# Side-chain changes in an antibody Fv against Staufen

The target was the DRBM domain of the Drosophila melanogaster maternal effect protein Staufen.

Target sequence: HMKEQLLYLSKLLDFEVNFSDYPKGNHNEFLTIVTLSTHPPQICHGVGKSSEESQNDAASNALKILSK

Starting Fv, with heavy (HC) and light (LC) chains each numbered sequentially: VH: QVQLQQSGPRLVRPSQTLSLTCAISGDSISSFGQMDSWIRQSPSRGLEWLGRTSALRPWTNYYAVSVKSRITVNPDTSRNQFTLQLNSVTPEDTALYYCARTTYDYLEDELRDYWGQGTLVTVSS VL: QSALTQPASVSGSPGQSITISCTGTSSDIGYDDLVSWYQQHPDKAPKVLLYDVSKRASGVSSRFSGSKSGNTASLTISGLQAEDQADYHCSSLLSSQIWVFGGGTKLTVL

Co-folded model of the target and the binder:
């Protein structure tokens, strides 16, 4: 859910969003690193039981940082 | 409530610089999730997007190709406003000029726009 | 000199549906899903109706819907009402990161 809103905002405001997914130990643990080409640049992470879940968690954290 | 109030001259002579100001009330120019733009409208060309600025990418303001060599759009955070400067104007720049703010609220997944009242600028001797 | 092509006018009767097309190229409508539609009543500023092809802006009636196929975006207004009589403009982000408008469509409700 929050991944789609971050991607829309990135197109509207013209910044790049890059997701990198990593398995984290056992089968149901994923880490996502998201980088944003904003000013200043931002790096955030998210975790979840699937790559989709960890990407959405990372996106939620990125949106919180951008909106502070 | 968010409002955009335009100011600036209504008559500009050819070769001079057109300068317009858009003052924002009810929200900060530095607020998250917004894009601030200038758009003009004429009977011959319809709506024409001119350029924009935003808080997240202040170094990469974008301008329409037709005016790129002559235009500057700048935020002024101390006065909570943004400006248009269009150099070397000709009668073809005669138009109704609008400022506009597009705001996206990611929590509500909502987009809104706000427009200034419009300024009819005539470029004539 | 509009980058996007719209019909100059369309008309419909109250209660009917109409569709307004907006045709561009792979460099604009076909480039990304940042396609918007604006409604403009006489002597008023435009107001956004749809963004991201099909999402309704805040407060916009579900009678307004949008779609895209290839290089053509469409605005559909169902259950036409007299207050829908206005000019309608499409816009798109180009691959060069600038925004363009269509030439506009005058809707007459008969």

All structures and effects on binding described here were computed, not measured.

## 1. HC F32Y

HC Phe32, in CDR-H1, lay against target Leu9, Leu66 and Ser67. According to the prediction, F32Y made the binder worse at holding the target. Tyrosine kept only Leu66, and HC Tyr104 lost target Tyr8 and Leu9. The hydroxyl may have been ill suited to the nonpolar spot beside Leu9. The starting Fv remained the parent sequence.

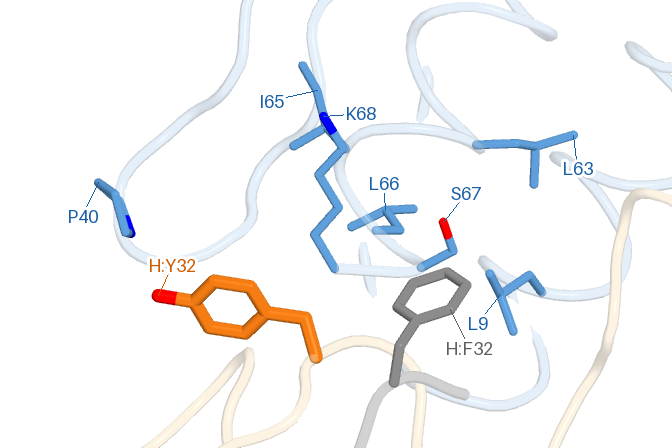
HC F32Y, with the old side chain gray, the new one orange, and target residues including Leu9, Leu66 and Ser67 blue. These views use one predicted model apiece and draw its polar contacts as dashes; the text goes by what most predictions agree on, which may be fewer bonds.

## 2. HC M35L

HC Met35, also in CDR-H1, touched target Leu12. Predicted engagement of the target by the M35L variant was essentially unchanged, and the change was not kept. Leucine reached both Leu12 and Leu13, suggesting that either aliphatic side chain could cover this helical patch.

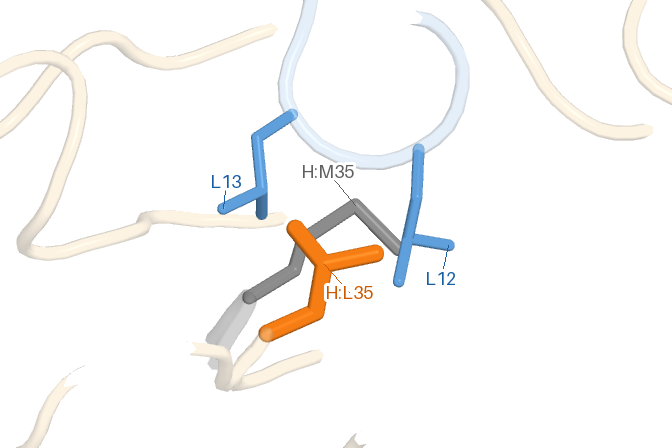
HC M35L beside target Leu12 and Leu13.

## 3. HC Y106L

HC Tyr106, in CDR-H3, rested on target Leu63 and Ser67 and hydrogen-bonded to the serine. Of the parent sequence and the Y106L variant, the better predicted binder was the parent, by a wide margin. Leucine retained only Leu63, probably because it lacked both the reach of the ring and its hydroxyl.

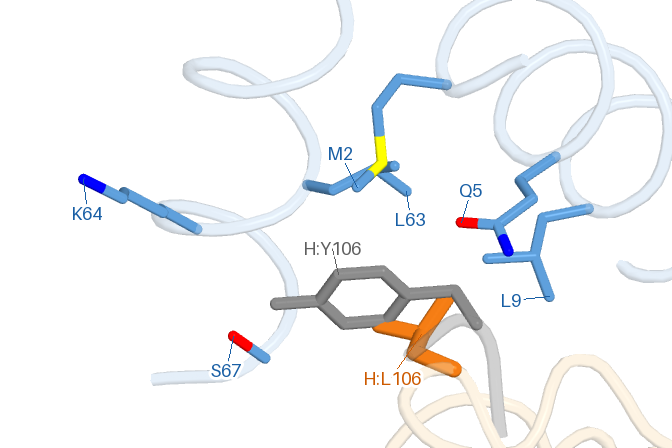
HC Y106L near target Leu63 and Ser67.

## 4. HC Y106F

Y106F removed only the hydroxyl that linked HC Tyr106 to target Ser67. This was predicted to weaken the binder's hold. Phenylalanine still met Leu63 and Ser67, but without the hydrogen bond. The loss was smaller than with leucine, implying that both ring and hydroxyl contributed in this parent sequence.

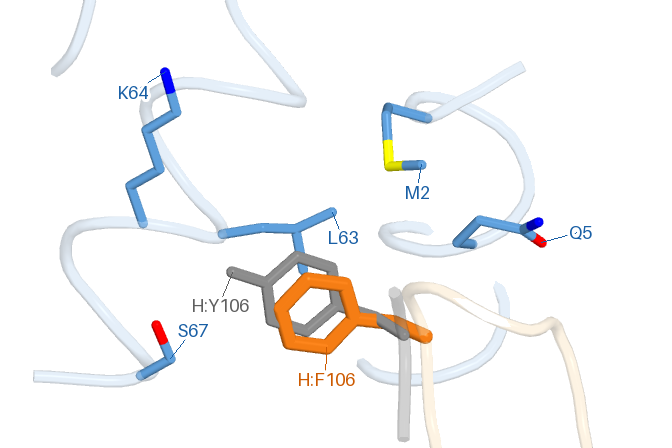
HC Y106F near target Leu63, Lys64 and Ser67.

## 5. HC S54M

HC Ser54, in CDR-H2, only grazed target Leu13. Modelled engagement persisted at about the same level with S54M, which was not retained. Methionine settled against Leu13, but HC Leu56 lost target Phe15 and LC Asp32 lost its packing against target Lys11, so gains and losses may have cancelled.

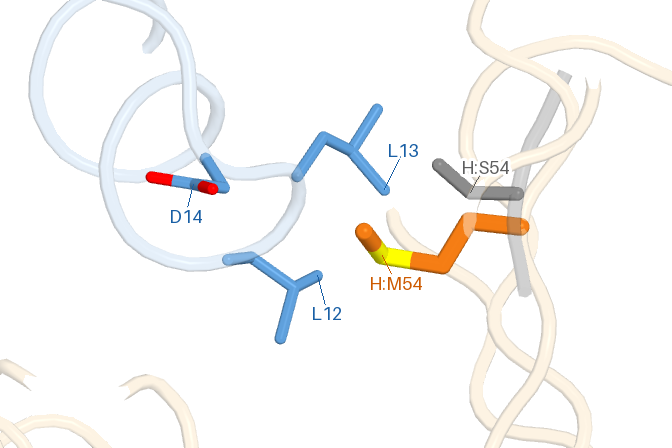
HC S54M beside target Leu12, Leu13 and Asp14.

## 6. HC G33F/Q34A/L56I and LC L34F

HC Gly33 had only marginal contact with target Leu9 and Leu13, as did HC Gln34 with Leu13. HC Leu56 sat against target Leu13 and Phe15, and LC Leu34, in CDR-L1, against target Lys11. Between the parent sequence and this design, the better predicted binder was the design, which became the new parent.

HC Phe33 spanned target Leu9, Leu63, Leu66 and Ser67, taking over Leu9 and Ser67 from HC Phe32. HC Ile56 kept the leucine's partners, added target Thr38 and formed a backbone-to-backbone hydrogen bond with target His39. LC Phe34 covered target Tyr8, Lys11 and Leu12, while HC Ala34 stayed peripheral. LC Asp52 gained a hydrogen bond to target Tyr8, and HC Tyr106 lost its bond to Ser67. Fuller coverage of the hydrophobic helix faces probably helped, although no single change could be credited.

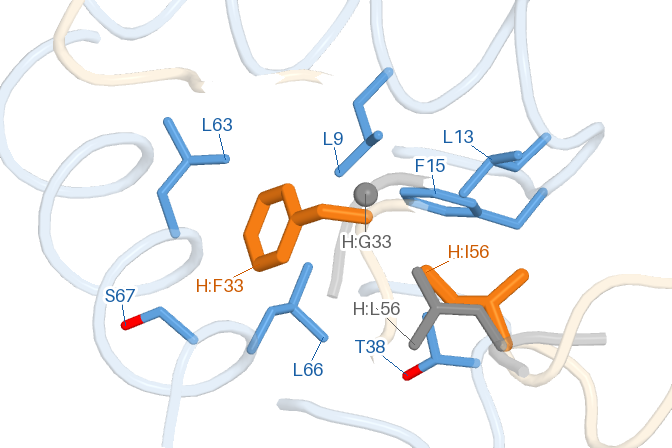
HC G33F/L56I among target Leu9, Leu13, Phe15, Thr38, Leu63 and Leu66.

## 7. HC Y106F

In the new parent sequence, HC Tyr106 contacted target Met2, Gln5 and Leu63. According to the prediction, Y106F now left the binder no better or worse at holding the target, and tyrosine stayed. Phenylalanine preserved those contacts and added Ser67. With the hydrogen bond already gone, the hydroxyl presumably had little left to contribute.

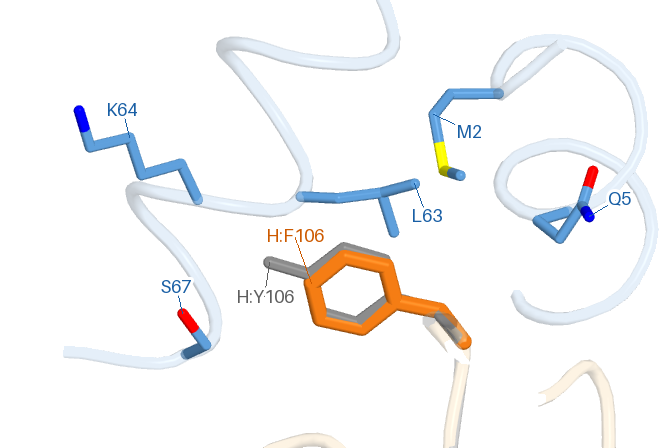
HC Y106F near target Met2, Gln5, Leu63 and Ser67.

## 8. HC I56P/R57Q/Y106F and LC Q97Y

HC Ile56 met target Leu13, Phe15, Thr38 and His39, while HC Arg57 bonded to the backbone of target Asp14 and touched Phe15 and Ser37. HC Tyr106 lay on target Met2, Gln5 and Leu63, and LC Gln97, in CDR-L3, on Asp14. Predicted engagement by the combined variant waned, and the parent sequence stood.

HC Pro56 and Gln57 merely skimmed the target around His39, and both hydrogen bonds to the target backbone disappeared. HC Phe106 lost Met2, whereas LC Tyr97 kept Asp14. Since Y106F alone had been neutral, the CDR-H2 changes were plausible, though unproven, causes: proline restricts the backbone and has no amide hydrogen to donate.

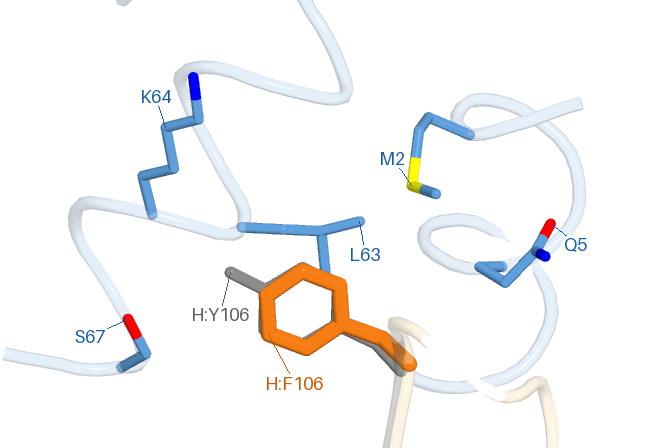
HC Y106F with target Met2, Gln5 and Leu63.

## 9. HC F32Y

With HC Phe33 beside it, HC Phe32 now touched only target Leu66. Of the parent sequence and the F32Y variant, the variant was the slightly better predicted binder and was carried forward. Tyrosine kept Leu66, and HC Arg52 gained a hydrogen bond to the backbone of target Leu12. Unlike in design 1, this position no longer covered Leu9, which may have made a polar ring tip acceptable.

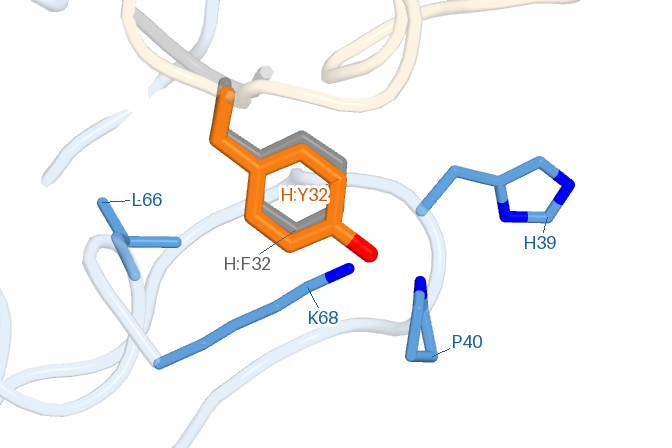
HC F32Y near target His39, Pro40, Leu66 and Lys68.

## 10. HC R112Y

HC Arg112, in CDR-H3, had no lasting contact with the target. R112Y made no appreciable difference to the predicted hold and was not adopted. Tyrosine likewise found no partner on the target, consistent with a position outside the interface.

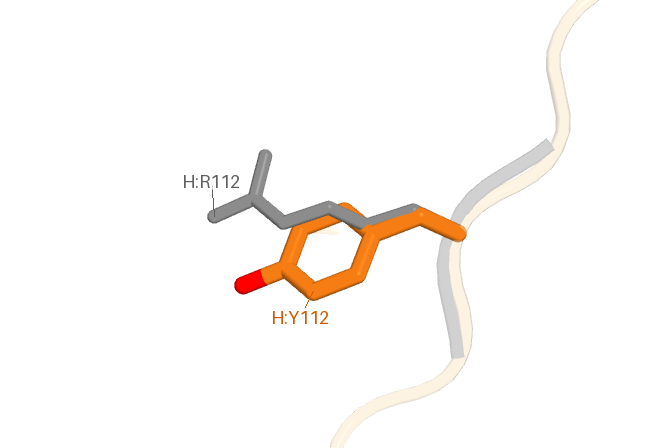
HC R112Y, with no target residue near enough to be drawn.

## 11. HC L111F

HC Leu111, in CDR-H3, leaned on target Tyr8. Computed engagement by the L111F variant fell sharply. Phenylalanine only brushed Tyr8 and Leu12. Elsewhere, HC Phe33 lost target Leu63, HC Met35 lost target Leu13, and HC Arg52 lost its bond to Leu12. The larger ring may have fitted poorly and unsettled the surrounding interface.

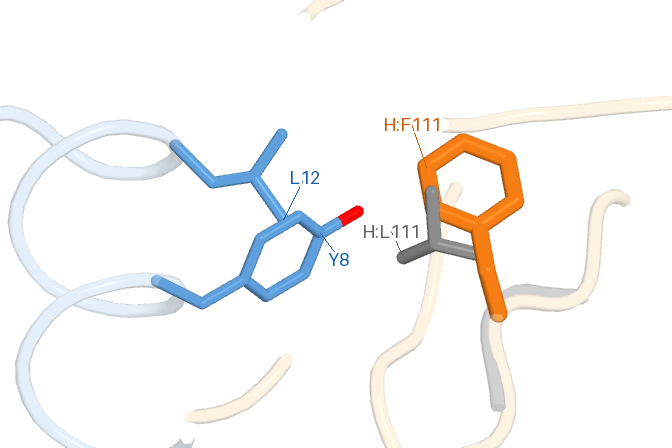
HC L111F beside target Tyr8 and Leu12.

## 12. HC L111M

L111M exchanged the branched HC leucine on target Tyr8 for a flexible, unbranched chain. Of the two, the parent sequence was predicted to bind better. Methionine hardly reached Tyr8, and the bond from HC Arg52 to target Leu12 was again lost. Together with design 11, this suggested that leucine's shape mattered beyond its hydrophobicity.

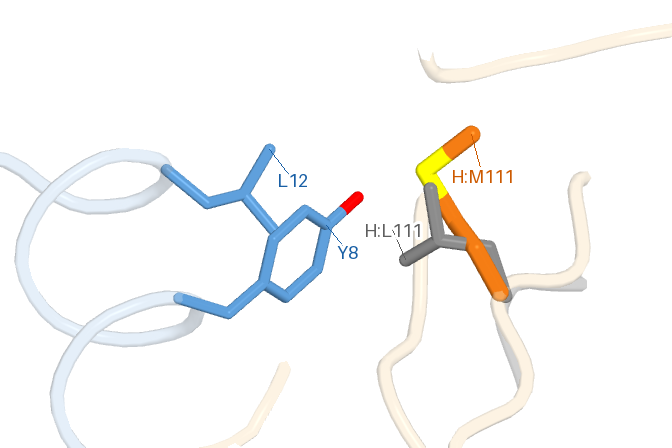
HC L111M beside target Tyr8 and Leu12.

## 13. HC P58G

HC Pro58, in CDR-H2, rested against target His39. According to the prediction, P58G made the binder slightly better at holding the target, and it entered the parent sequence. Glycine scarcely met His39, and HC Arg57 lost target Phe15, so the contacts did not explain the gain. A freer backbone may have eased the loop's fit.

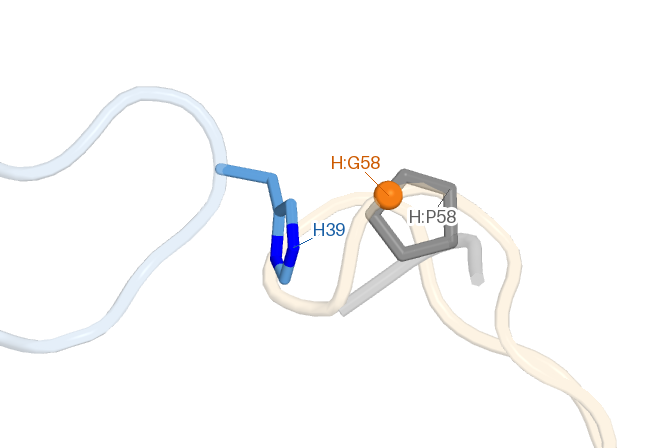
HC P58G beside target His39.

## 14. HC F33M/R52I/Y106M and LC Q97R

HC Phe33 covered target Leu9, Leu63, Leu66 and Ser67, and HC Tyr106 covered target Met2, Gln5 and Leu63. HC Arg52 lay at the fringe of target Leu12, Leu13 and Asp14, while LC Gln97 touched Asp14. Predicted engagement by this variant dropped steeply, leaving the parent sequence in place. The Fv could not be placed reliably on the target, so no new contacts could be assigned. Losing two aromatic rings was a possible cause, but the four changes could not be separated.

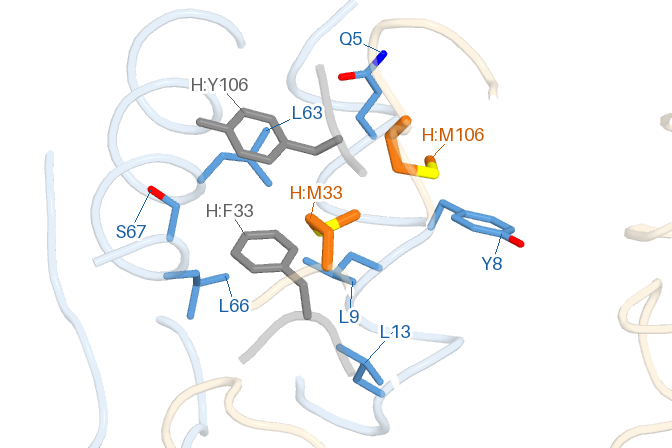
HC F33M/Y106M with target Gln5, Leu9, Leu63, Leu66 and Ser67.

## 15. HC Y32L/M35L/T102M/R112Y

HC Tyr32 touched target Leu66, and HC Met35 target Leu12 and Leu13, whereas HC Thr102 and Arg112 had no stable partners on the target. Between the parent sequence and this design, the prediction favored the parent. Both leucines preserved the local contacts, and HC Met102 and Tyr112 remained unengaged. However, HC Phe33 lost target Leu63, HC Tyr106 lost target Gln5, and LC Asp52 lost its hydrogen bond to target Tyr8, suggesting an indirect cost.

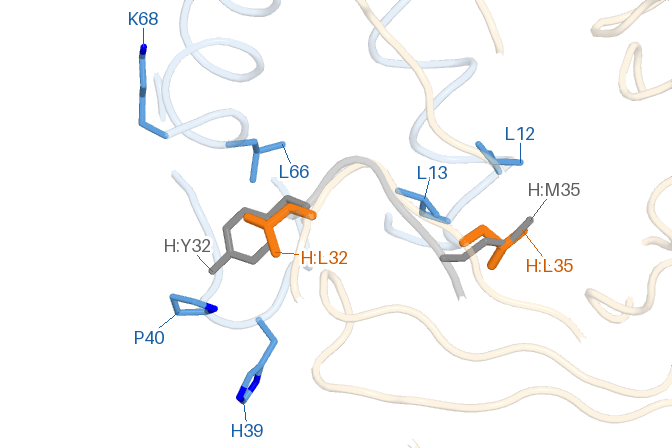
HC Y32L/M35L near target Leu12, Leu13 and Leu66.

## 16. HC Y32L

Y32L alone replaced the HC tyrosine lying on target Leu66. It was predicted to loosen the binder's hold slightly and was not kept. Leucine retained Leu66 and added target Lys68, so the contacts offered no clear reason. The small effect suggested that Y32L accounted for only part of the loss in design 15.

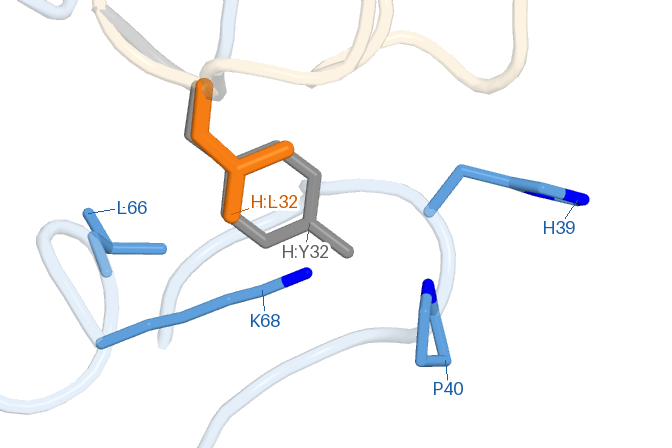
HC Y32L near target His39, Pro40, Leu66 and Lys68.

## What the target wants from a binder

The best overall was design 13, carrying HC F32Y/G33F/Q34A/L56I/P58G and LC L34F. It was predicted to bind far better than the starting Fv, with a confidently modelled interface.

Final sequence: VH: QVQLQQSGPRLVRPSQTLSLTCAISGDSISSYFAMDSWIRQSPSRGLEWLGRTSAIRGWTNYYAVSVKSRITVNPDTSRNQFTLQLNSVTPEDTALYYCARTTYDYLEDELRDYWGQGTLVTVSS VL: QSALTQPASVSGSPGQSITISCTGTSSDIGYDDFVSWYQQHPDKAPKVLLYDVSKRASGVSSRFSGSKSGNTASLTISGLQAEDQADYHCSSLLSSQIWVFGGGTKLTVL

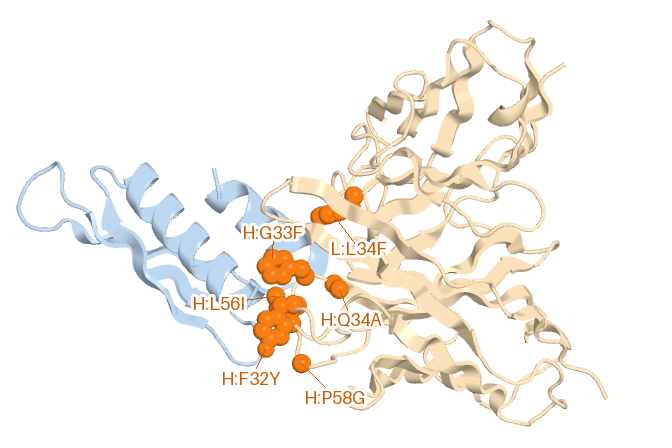
The final complex, with the target pale blue, the binder pale orange, and side chains that differ from the start as orange spheres.

The predictions favored aromatic rings over the target's leucine-rich helices: HC Phe33 across Leu9, Leu63 and Leu66, HC Tyr104 and Tyr106 around Gln5, and LC Phe34 over Tyr8, Lys11 and Leu12. Aliphatic side chains completed this cover, with methionine or leucine at HC 35, isoleucine at HC 56 and leucine at HC 111. Polar contacts accompanied them, from HC Arg57 and Tyr62 to target Asp14, from LC Asp52 to target Tyr8, and between the backbones of HC Ile56 and target His39. Glycine was mildly preferred at HC 58.

Hydroxyl preferences depended on context. Tyrosine was favored at HC 32 only once its neighbor covered target Leu9, and it outperformed phenylalanine at HC 106 only while bonded to target Ser67. The predictions argued against nonaromatic residues at HC 106, phenylalanine or methionine at HC 111, and combinations that stripped away interface rings or detached CDR-H2 from the target's loops.